Substitutions in an antibody Fv modelled against Exportin-4

The target was a segment of Exportin-4: MMAAALGPPEVIAQLENAAKVLMAPPSMVNTEQRQHAEHIFLSFRKSKSPFAVCKHILETSKVDYVLFQAATAIMEAVVREWILLEKASIESLRTFLLTYVLQRPHKLWPVQFSLHC

The starting Fv, numbered sequentially along each chain, was: VH: EVQLVQSGAEVKKPGESLKISCKGSGYDFTDSEIGWVRQMPGKGLEWMGVIDMDDSYTRYSPSFQGQVTISADKSISTAYLQWSSLKASDTAMYYCARDLFGFIVIDDEPDENVWGKGTTVTVSS VL: QSVLTQPPSASGTPGQRVTISCSGSSSNIGKSVVYWYQQLPGTAPKLFIYRNNERPSGVPDRFSGSKSGTSASLAISGLRSEDEADYYCAAEDIERFYFVFGTGTKVTVL

Predicted starting complex, target first:
Amino acid sequence: MMAAALGPPEVIAQLENAAKVLMAPPSMVNTEQRQHAEHIFLSFRKSKSPFAVCKHILETSKVDYVLFQAATAIMEAVVREWILLEKASIESLRTFLLTYVLQRPHKLWPVQFSLHC
Amino acid sequence: EVQLVQSGAEVKKPGESLKISCKGSGYDFTDSEIGWVRQMPGKGLEWMGVIDMDDSYTRYSPSFQGQVTISADKSISTAYLQWSSLKASDTAMYYCARDLFGFIVIDDEPDENVWGKGTTVTVSS
Amino acid sequence: QSVLTQPPSASGTPGQRVTISCSGSSSNIGKSVVYWYQQLPGTAPKLFIYRNNERPSGVPDRFSGSKSGTSASLAISGLRSEDEADYYCAAEDIERFYFVFGTGTKVTVL
Repeated sequence: MMAAALGPPEVIAQLENAAKVLMAPPSMVNTEQRQHAEHIFLSFRKSKSPFAVCKHILETSKVDYVLFQAATAIMEAVVREWILLEKASIESLRTFLLTYVLQRPHKLWPVQFSLHC
Repeated sequence: EVQLVQSGAEVKKPGESLKISCKGSGYDFTDSEIGWVRQMPGKGLEWMGVIDMDDSYTRYSPSFQGQVTISADKSISTAYLQWSSLKASDTAMYYCARDLFGFIVIDDEPDENVWGKGTTVTVSS
Repeated sequence: QSVLTQPPSASGTPGQRVTISCSGSSSNIGKSVVYWYQQLPGTAPKLFIYRNNERPSGVPDRFSGSKSGTSASLAISGLRSEDEADYYCAAEDIERFYFVFGTGTKVTVL
């Protein structure tokens, strides 16, 4: 059994809370809390076949760090799993990500994210 | 078959050290977290902490921070719970489990929930 | 450590419906998923409900879970003698980053 099976609303809540911890001033959170929040995102990035959940996150969350992590998780999962994915699925994911980024031109996306798309 | 096999019962005296084990088989151990749960005689379940078997990152309940050490040897798919100096109050049943907590799971349904059968630890003079 | 509060006991006769409450807070049940575990005498706990209301394979459909606000409930319909056990709710406290078990409920079948 993998780590706890969270539904999409609870996944978003967990990620948004972890992002809040990472963005908090050092006086507001201790080192252990920050390390745990970092580990939540590291674990999230290792998820197998995260595509449907991450697309849902991208359509639902309003927290930029969480959106960035969800898009990154999709791209990293495609790289890890591309031999198992149908070409049409890869192109669909790529088109989705590019459309998503282009629909948000006033957002300050990291240059590396844009280049990976 | 997915299994967690725990080490045998222990009878100890106060002040002695102890390391008990939880060995996983039948699945990819690097995709799992192992949690430790204490149950004192006649009492409820208490979460002690968790270890990520991939990178050995650990997290403890505040009640157990500094009281025990959770560790792993992933080359043999084994997690450990360790005391440097046992107290009589450590007398309890100790379970390991593939934890539903600590890290995000994106699967729609979890694999089979697996708990070890427990290790009884008795600490008495 | 935060505690999820359950009634210490619940009972019913065979065929009845029994409900077990679980009271938590906004940082655990309010924002996280609820799990329920059954512990038969002398055995390890077993997962009966995950993600508030879902059952693993092999758990009878007479067990159901629900969550509202900061509280959760486990219902056992069609109570049977083999349901006599201790039941624990559990949730993550996502603000403090630890897992919390409920105080436990002993279900007795009369």

All structures and binding outcomes described here came from computational prediction, and none was measured.

VH E33->H replaced a CDR-H1 glutamate that made no steady contact with the target. The variant was predicted to bind better than the starting design and became the incumbent. The histidine only grazed target H39, and VH I106 lost its packing against target F44. The contacts did not explain the gain, although removing a charge beside the interface may have helped.

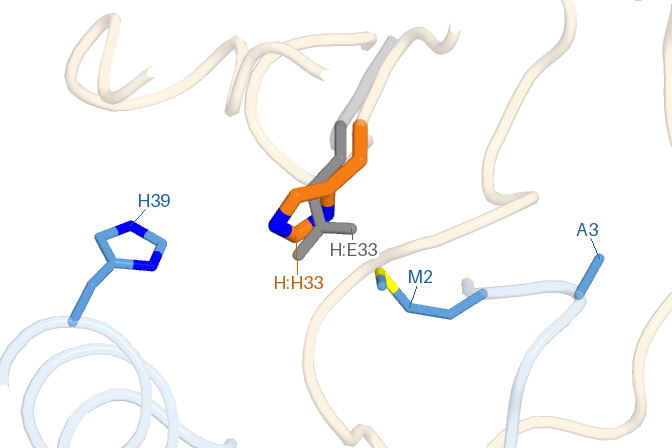
VH E33->H near target H39, with the old side chain gray, the new one orange and target residues blue. Here and below, any dashes link polar atoms that lie close in one sampled model; a bond that most other predictions lack is treated as absent in the text.

VH Y57->F removed the hydroxyl from a CDR-H2 tyrosine that hydrogen-bonded to target H36 and packed against H36 and H39. This likely left complex formation unaffected, and the incumbent stood. Phenylalanine lost the hydrogen bond but lay against target Q35, H36 and H39, suggesting that the ring mattered more than its hydroxyl.

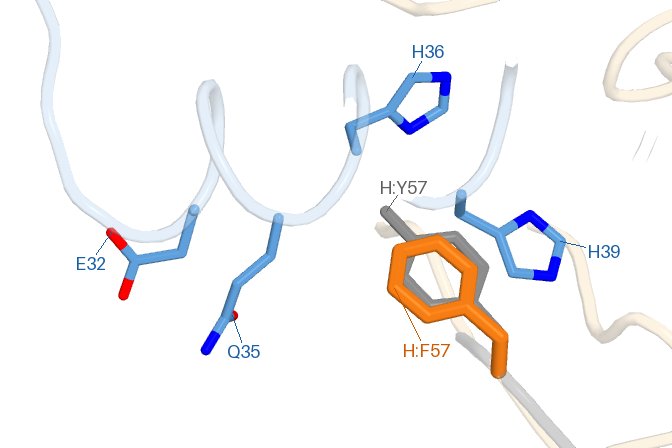
VH Y57->F with target Q35, H36 and H39.

At the base of CDR-H3, VH R98->K exchanged an arginine that had no stable target contact. Predicted binding stayed about as it was, and the substitution was not kept. Lysine made no lasting contact either, and it preserved the positive charge, which may explain the tolerance.

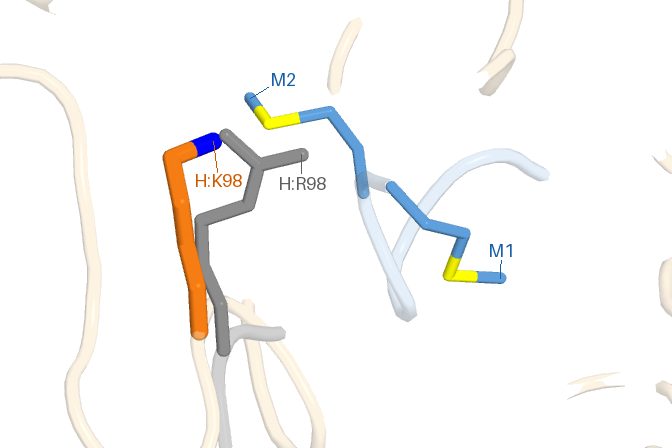
VH R98->K with target M1 and M2.

VH D99->V altered the next CDR-H3 residue, which also lacked a steady contact. The variant was expected to bind about equally well and was set aside. Valine did not engage the target. Farther along the loop, VH F103 traded target I40 for H39 while VH I104 picked up L15 and I40, apparently with little net effect.

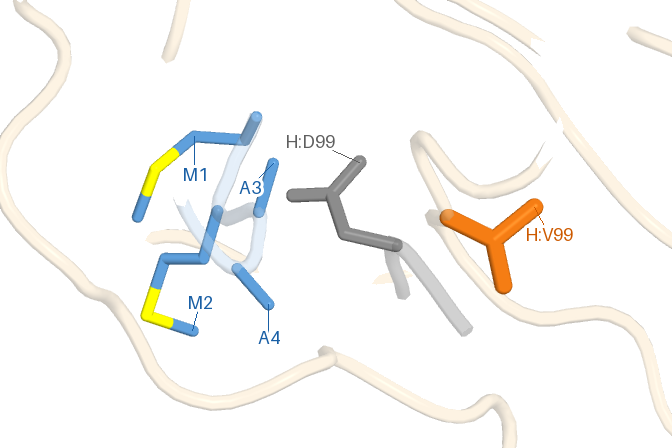
VH D99->V with target M1, M2, A3 and A4.

VL F97->S replaced a CDR-L3 phenylalanine that rested against target V21, Q33, H36 and I40. The change likely disfavored complex formation, so phenylalanine was retained. Serine hydrogen-bonded to and packed against H36 alone, and VL I94 lost its backbone hydrogen bond to target N17. A small polar group evidently could not replace a ring spanning this partly hydrophobic patch.

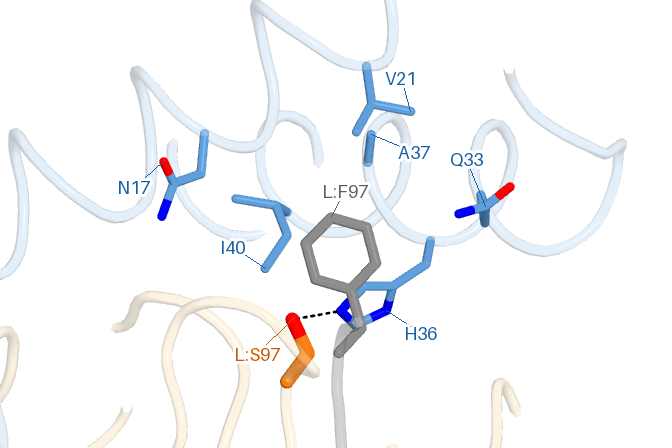
VL F97->S with target V21, Q33, H36 and I40.

Within CDR-H3, VH G102->P replaced a glycine that had no persistent target contact. The substitution was predicted to strengthen binding and joined VH E33->H in the incumbent. Proline made no steady contact itself, but VH F103 moved from target I40 to H39, and VH I104 gained L15 and F44. Similar shifts had occurred without benefit, so the gain may instead have come from proline stiffening the loop.

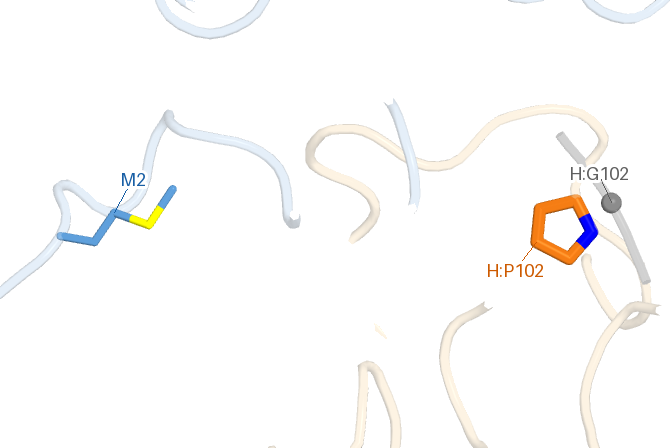
VH G102->P with target M2.

VL S32->E changed a CDR-L1 serine that just brushed target E10. The variant was predicted to bind far worse and was discarded. Glutamate formed a hydrogen bond with target Q14, but the Fv shifted, and E10 lost both its hydrogen bond with VL N52 and its salt bridge with VL K67. Repulsion between the two glutamates was a plausible cause.

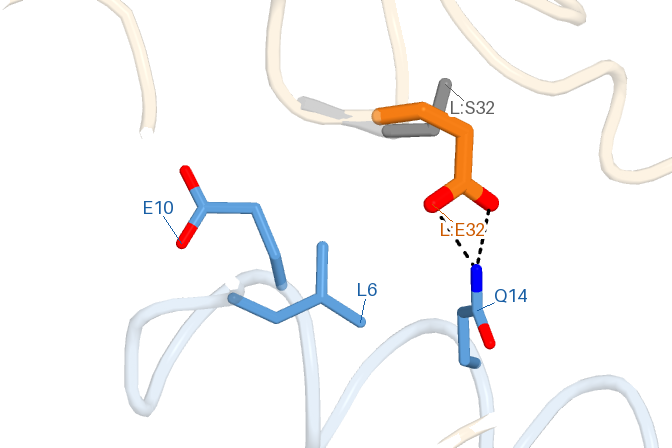
VL S32->E with target L6, E10 and Q14.

VH D52->E lengthened a CDR-H2 aspartate that hydrogen-bonded to and packed against target H39. This likely hindered complex formation and was not adopted. Glutamate kept both interactions, yet VH F101 left target H36, and the bonds from VL N52 and K67 to target E10 disappeared. Accommodating the extra methylene may have strained contacts elsewhere.

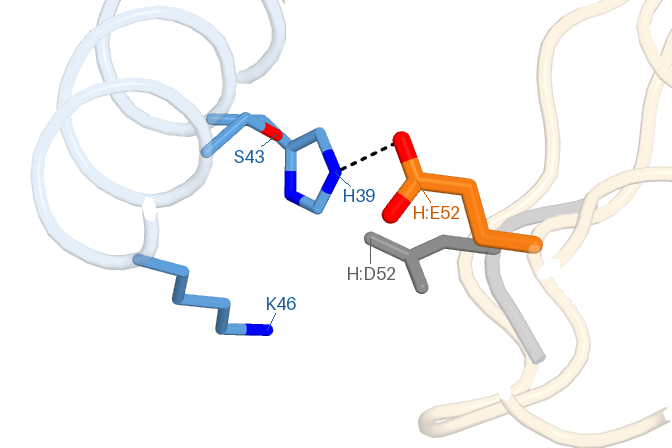
VH D52->E with target H39, S43 and K46.

In CDR-L3, VL I94->T replaced an isoleucine that packed against target A13, Q14 and N17 and bonded to N17 through its backbone. Modelled binding weakened, and the incumbent was unchanged. Threonine held no steady contact, the Fv changed position, and VH F101 and F103 both came away from target H36. The smaller, more polar residue presumably covered the helix surface too poorly to anchor the loop.

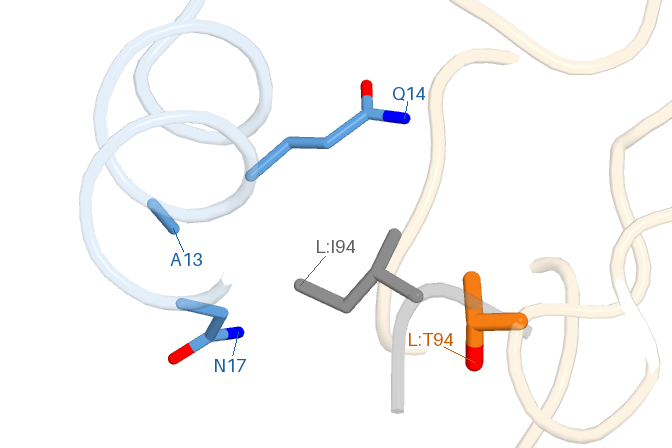
VL I94->T with target A13, Q14 and N17.

VH R59->E reversed the charge of a CDR-H2 arginine that lay against target H36. The variant was predicted to bind worse, and arginine stayed. Glutamate kept the packing and even added a hydrogen bond to H36. The penalty may have been electrostatic, since target E32 was close enough to form a salt bridge with the arginine in several other variants.

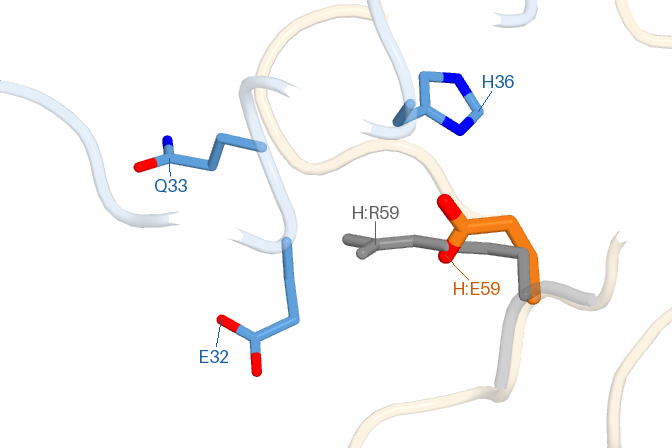
VH R59->E with target E32, Q33 and H36.

VH D55->Y replaced a CDR-H2 aspartate that hydrogen-bonded to target H39. It likely disfavored complex formation strongly and was dropped. Tyrosine packed against target H39, L42 and K46 but did not keep the hydrogen bond. A small acid seemed better suited than a bulky ring to this site beside a histidine and a lysine.

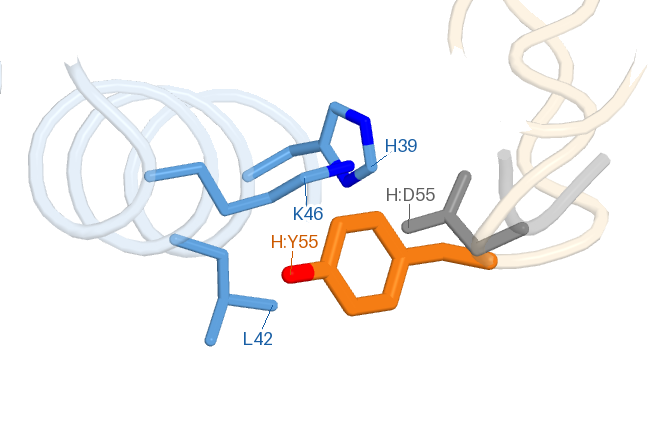
VH D55->Y with target H39, L42 and K46.

In CDR-L1, VL K31->L replaced a lysine in marginal contact with target E10 and A13. The substitution was expected to weaken binding and was not carried forward. Leucine touched the same residues just as lightly, but the Fv moved, and VL N52 and K67 released E10. The lysine's charge may have helped hold VL near that glutamate without a direct bond.

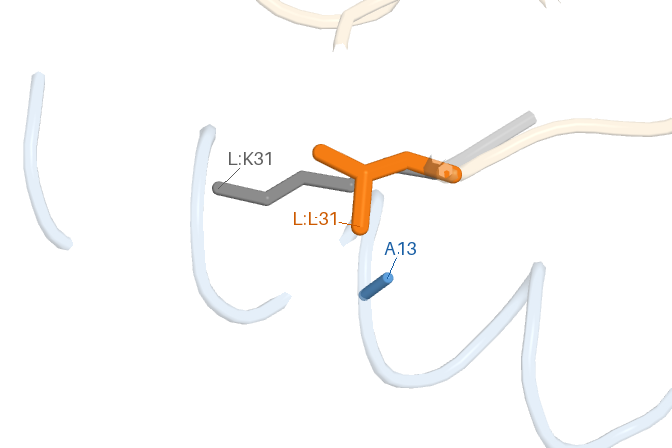
VL K31->L with target A13.

VL F97->V returned to the CDR-L3 phenylalanine, which in the current incumbent contacted target V21, Q33, H36, A37 and I40. The variant was computed to bind much worse and was rejected. Valine reached only Q33 and H36, and VL contacts with target E10, A13 and Q14 were also lost. Together with the serine result, this suggested that the site needed a large side chain and that hydrophobicity alone was insufficient.

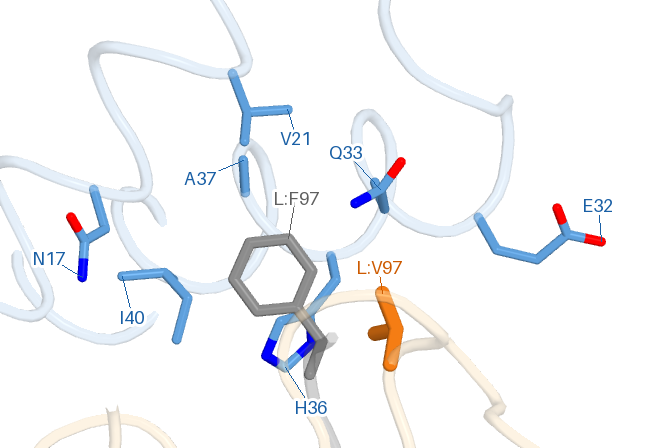
VL F97->V with target V21, Q33, H36, A37 and I40.

VH F103->L replaced a CDR-H3 phenylalanine that packed against target H36 and H39 and made a backbone hydrogen bond to Q14. The exchange likely made complex formation less favorable, and the incumbent was kept. Leucine retained only the H39 contact. The broader aromatic ring may have filled the space by the target helix more completely.

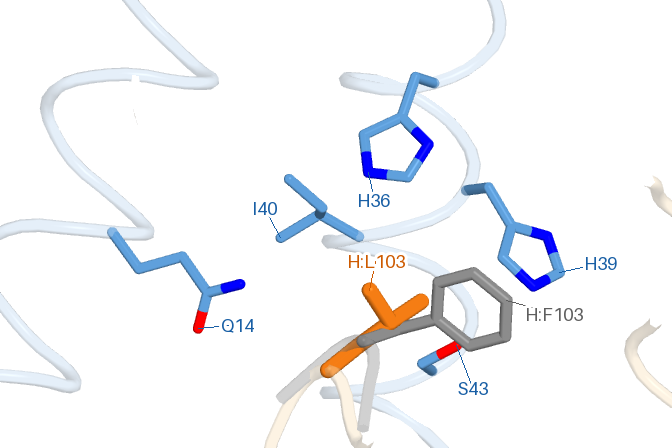
VH F103->L with target Q14, H36, H39 and I40.

In CDR-H2, VH Y57->R replaced the tyrosine, which now lay along target Q35, H36 and H39 and hydrogen-bonded to H36. Computed binding weakened sharply, so tyrosine remained. Arginine bonded to and packed against H39 only, while hydrogen bonds from VH F103 to target Q14 and from VL N52 to target E10 were lost. Since phenylalanine had been tolerated, an aromatic face across these helix residues appeared to be the important feature.

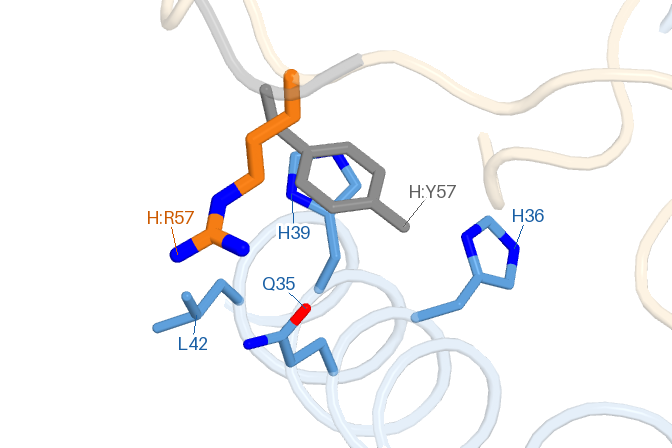
VH Y57->R with target Q35, H36 and H39.

VL I94->Q again replaced the CDR-L3 isoleucine that covered target A13, Q14 and N17. The variant was predicted to bind less well and was not retained. Glutamine touched only Q14, the backbone bond to N17 was gone, and VL F97 lost target V21. Both polar replacements had thus fared poorly, pointing to a preference for nonpolar packing here.

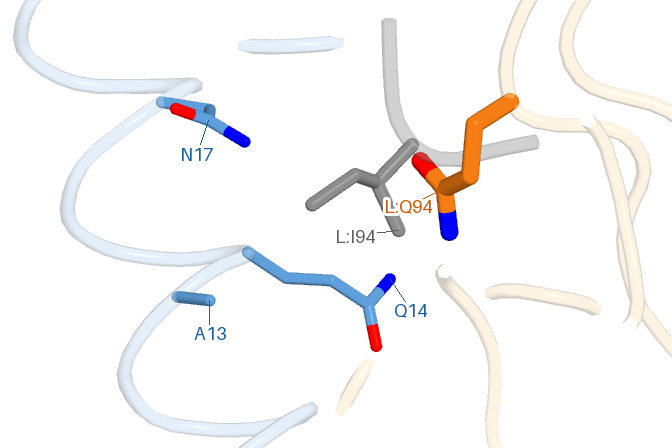
VL I94->Q with target A13, Q14 and N17.

VH F101->K replaced a CDR-H3 phenylalanine that packed against target H36. This likely favored complex formation, and the variant became the incumbent. Lysine made no steady contact, but VH P102 now met H36 and VH H33 hydrogen-bonded to target H39. VH F103 gained target I40 while giving up H36 and its bond to Q14, and VH I104 lost target L15. Removing the ring may have let the loop settle more favorably, although these mixed changes did not establish a cause.

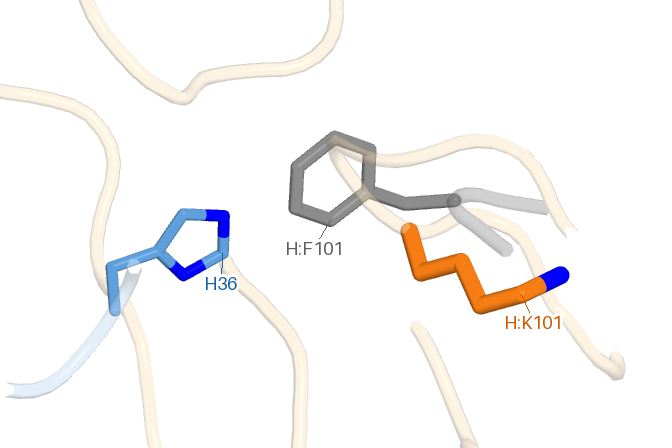
VH F101->K with target H36.

The best design overall combined VH E33->H, G102->P and F101->K. It had a confidently modelled interface and was predicted to bind far better than the starting Fv.

Its sequence was: VH: EVQLVQSGAEVKKPGESLKISCKGSGYDFTDSHIGWVRQMPGKGLEWMGVIDMDDSYTRYSPSFQGQVTISADKSISTAYLQWSSLKASDTAMYYCARDLKPFIVIDDEPDENVWGKGTTVTVSS VL: QSVLTQPPSASGTPGQRVTISCSGSSSNIGKSVVYWYQQLPGTAPKLFIYRNNERPSGVPDRFSGSKSGTSASLAISGLRSEDEADYYCAAEDIERFYFVFGTGTKVTVL

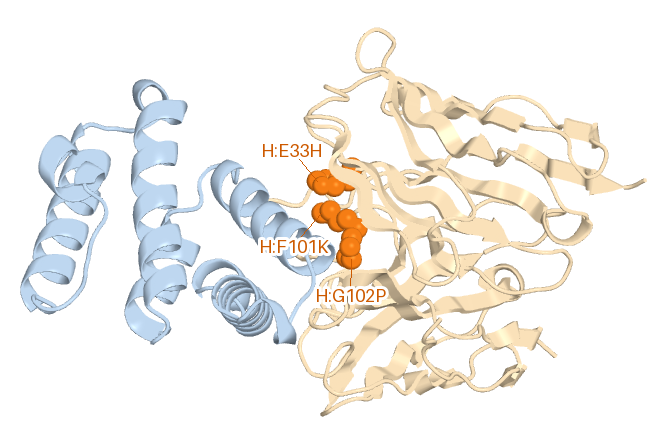
The whole final complex, with the target pale blue, the binder pale orange and side chains that differ from the start as orange spheres.

Against this target, the predictions favored aromatic rings on the helix bearing H36, H39 and I40: tyrosine or phenylalanine at VH 57, and phenylalanine at VH 103 and VL 97. They also favored isoleucine at VL 94, against target A13 and Q14. Near target H39 and K46, aspartate was preferred at VH 52 and 55 and histidine at VH 33, while arginine suited VH 59. Within CDR-H3, lysine at VH 101 and proline at VH 102 were favored, perhaps for their effect on loop shape.

The final model also placed VH I104 and I106 on a surface including target V11, P50 and V53, paired VH D31 and D54 with target K48 and K46, and held target E10 with VL N52 and K67, though none of these binder positions was varied. The predictions argued against shrinking the aromatic anchors, making VL 94 polar, enlarging the aspartates at VH 52 and 55, removing the charge at VL 31, or adding acids near target E10 and E32, even where doing so created a new hydrogen bond.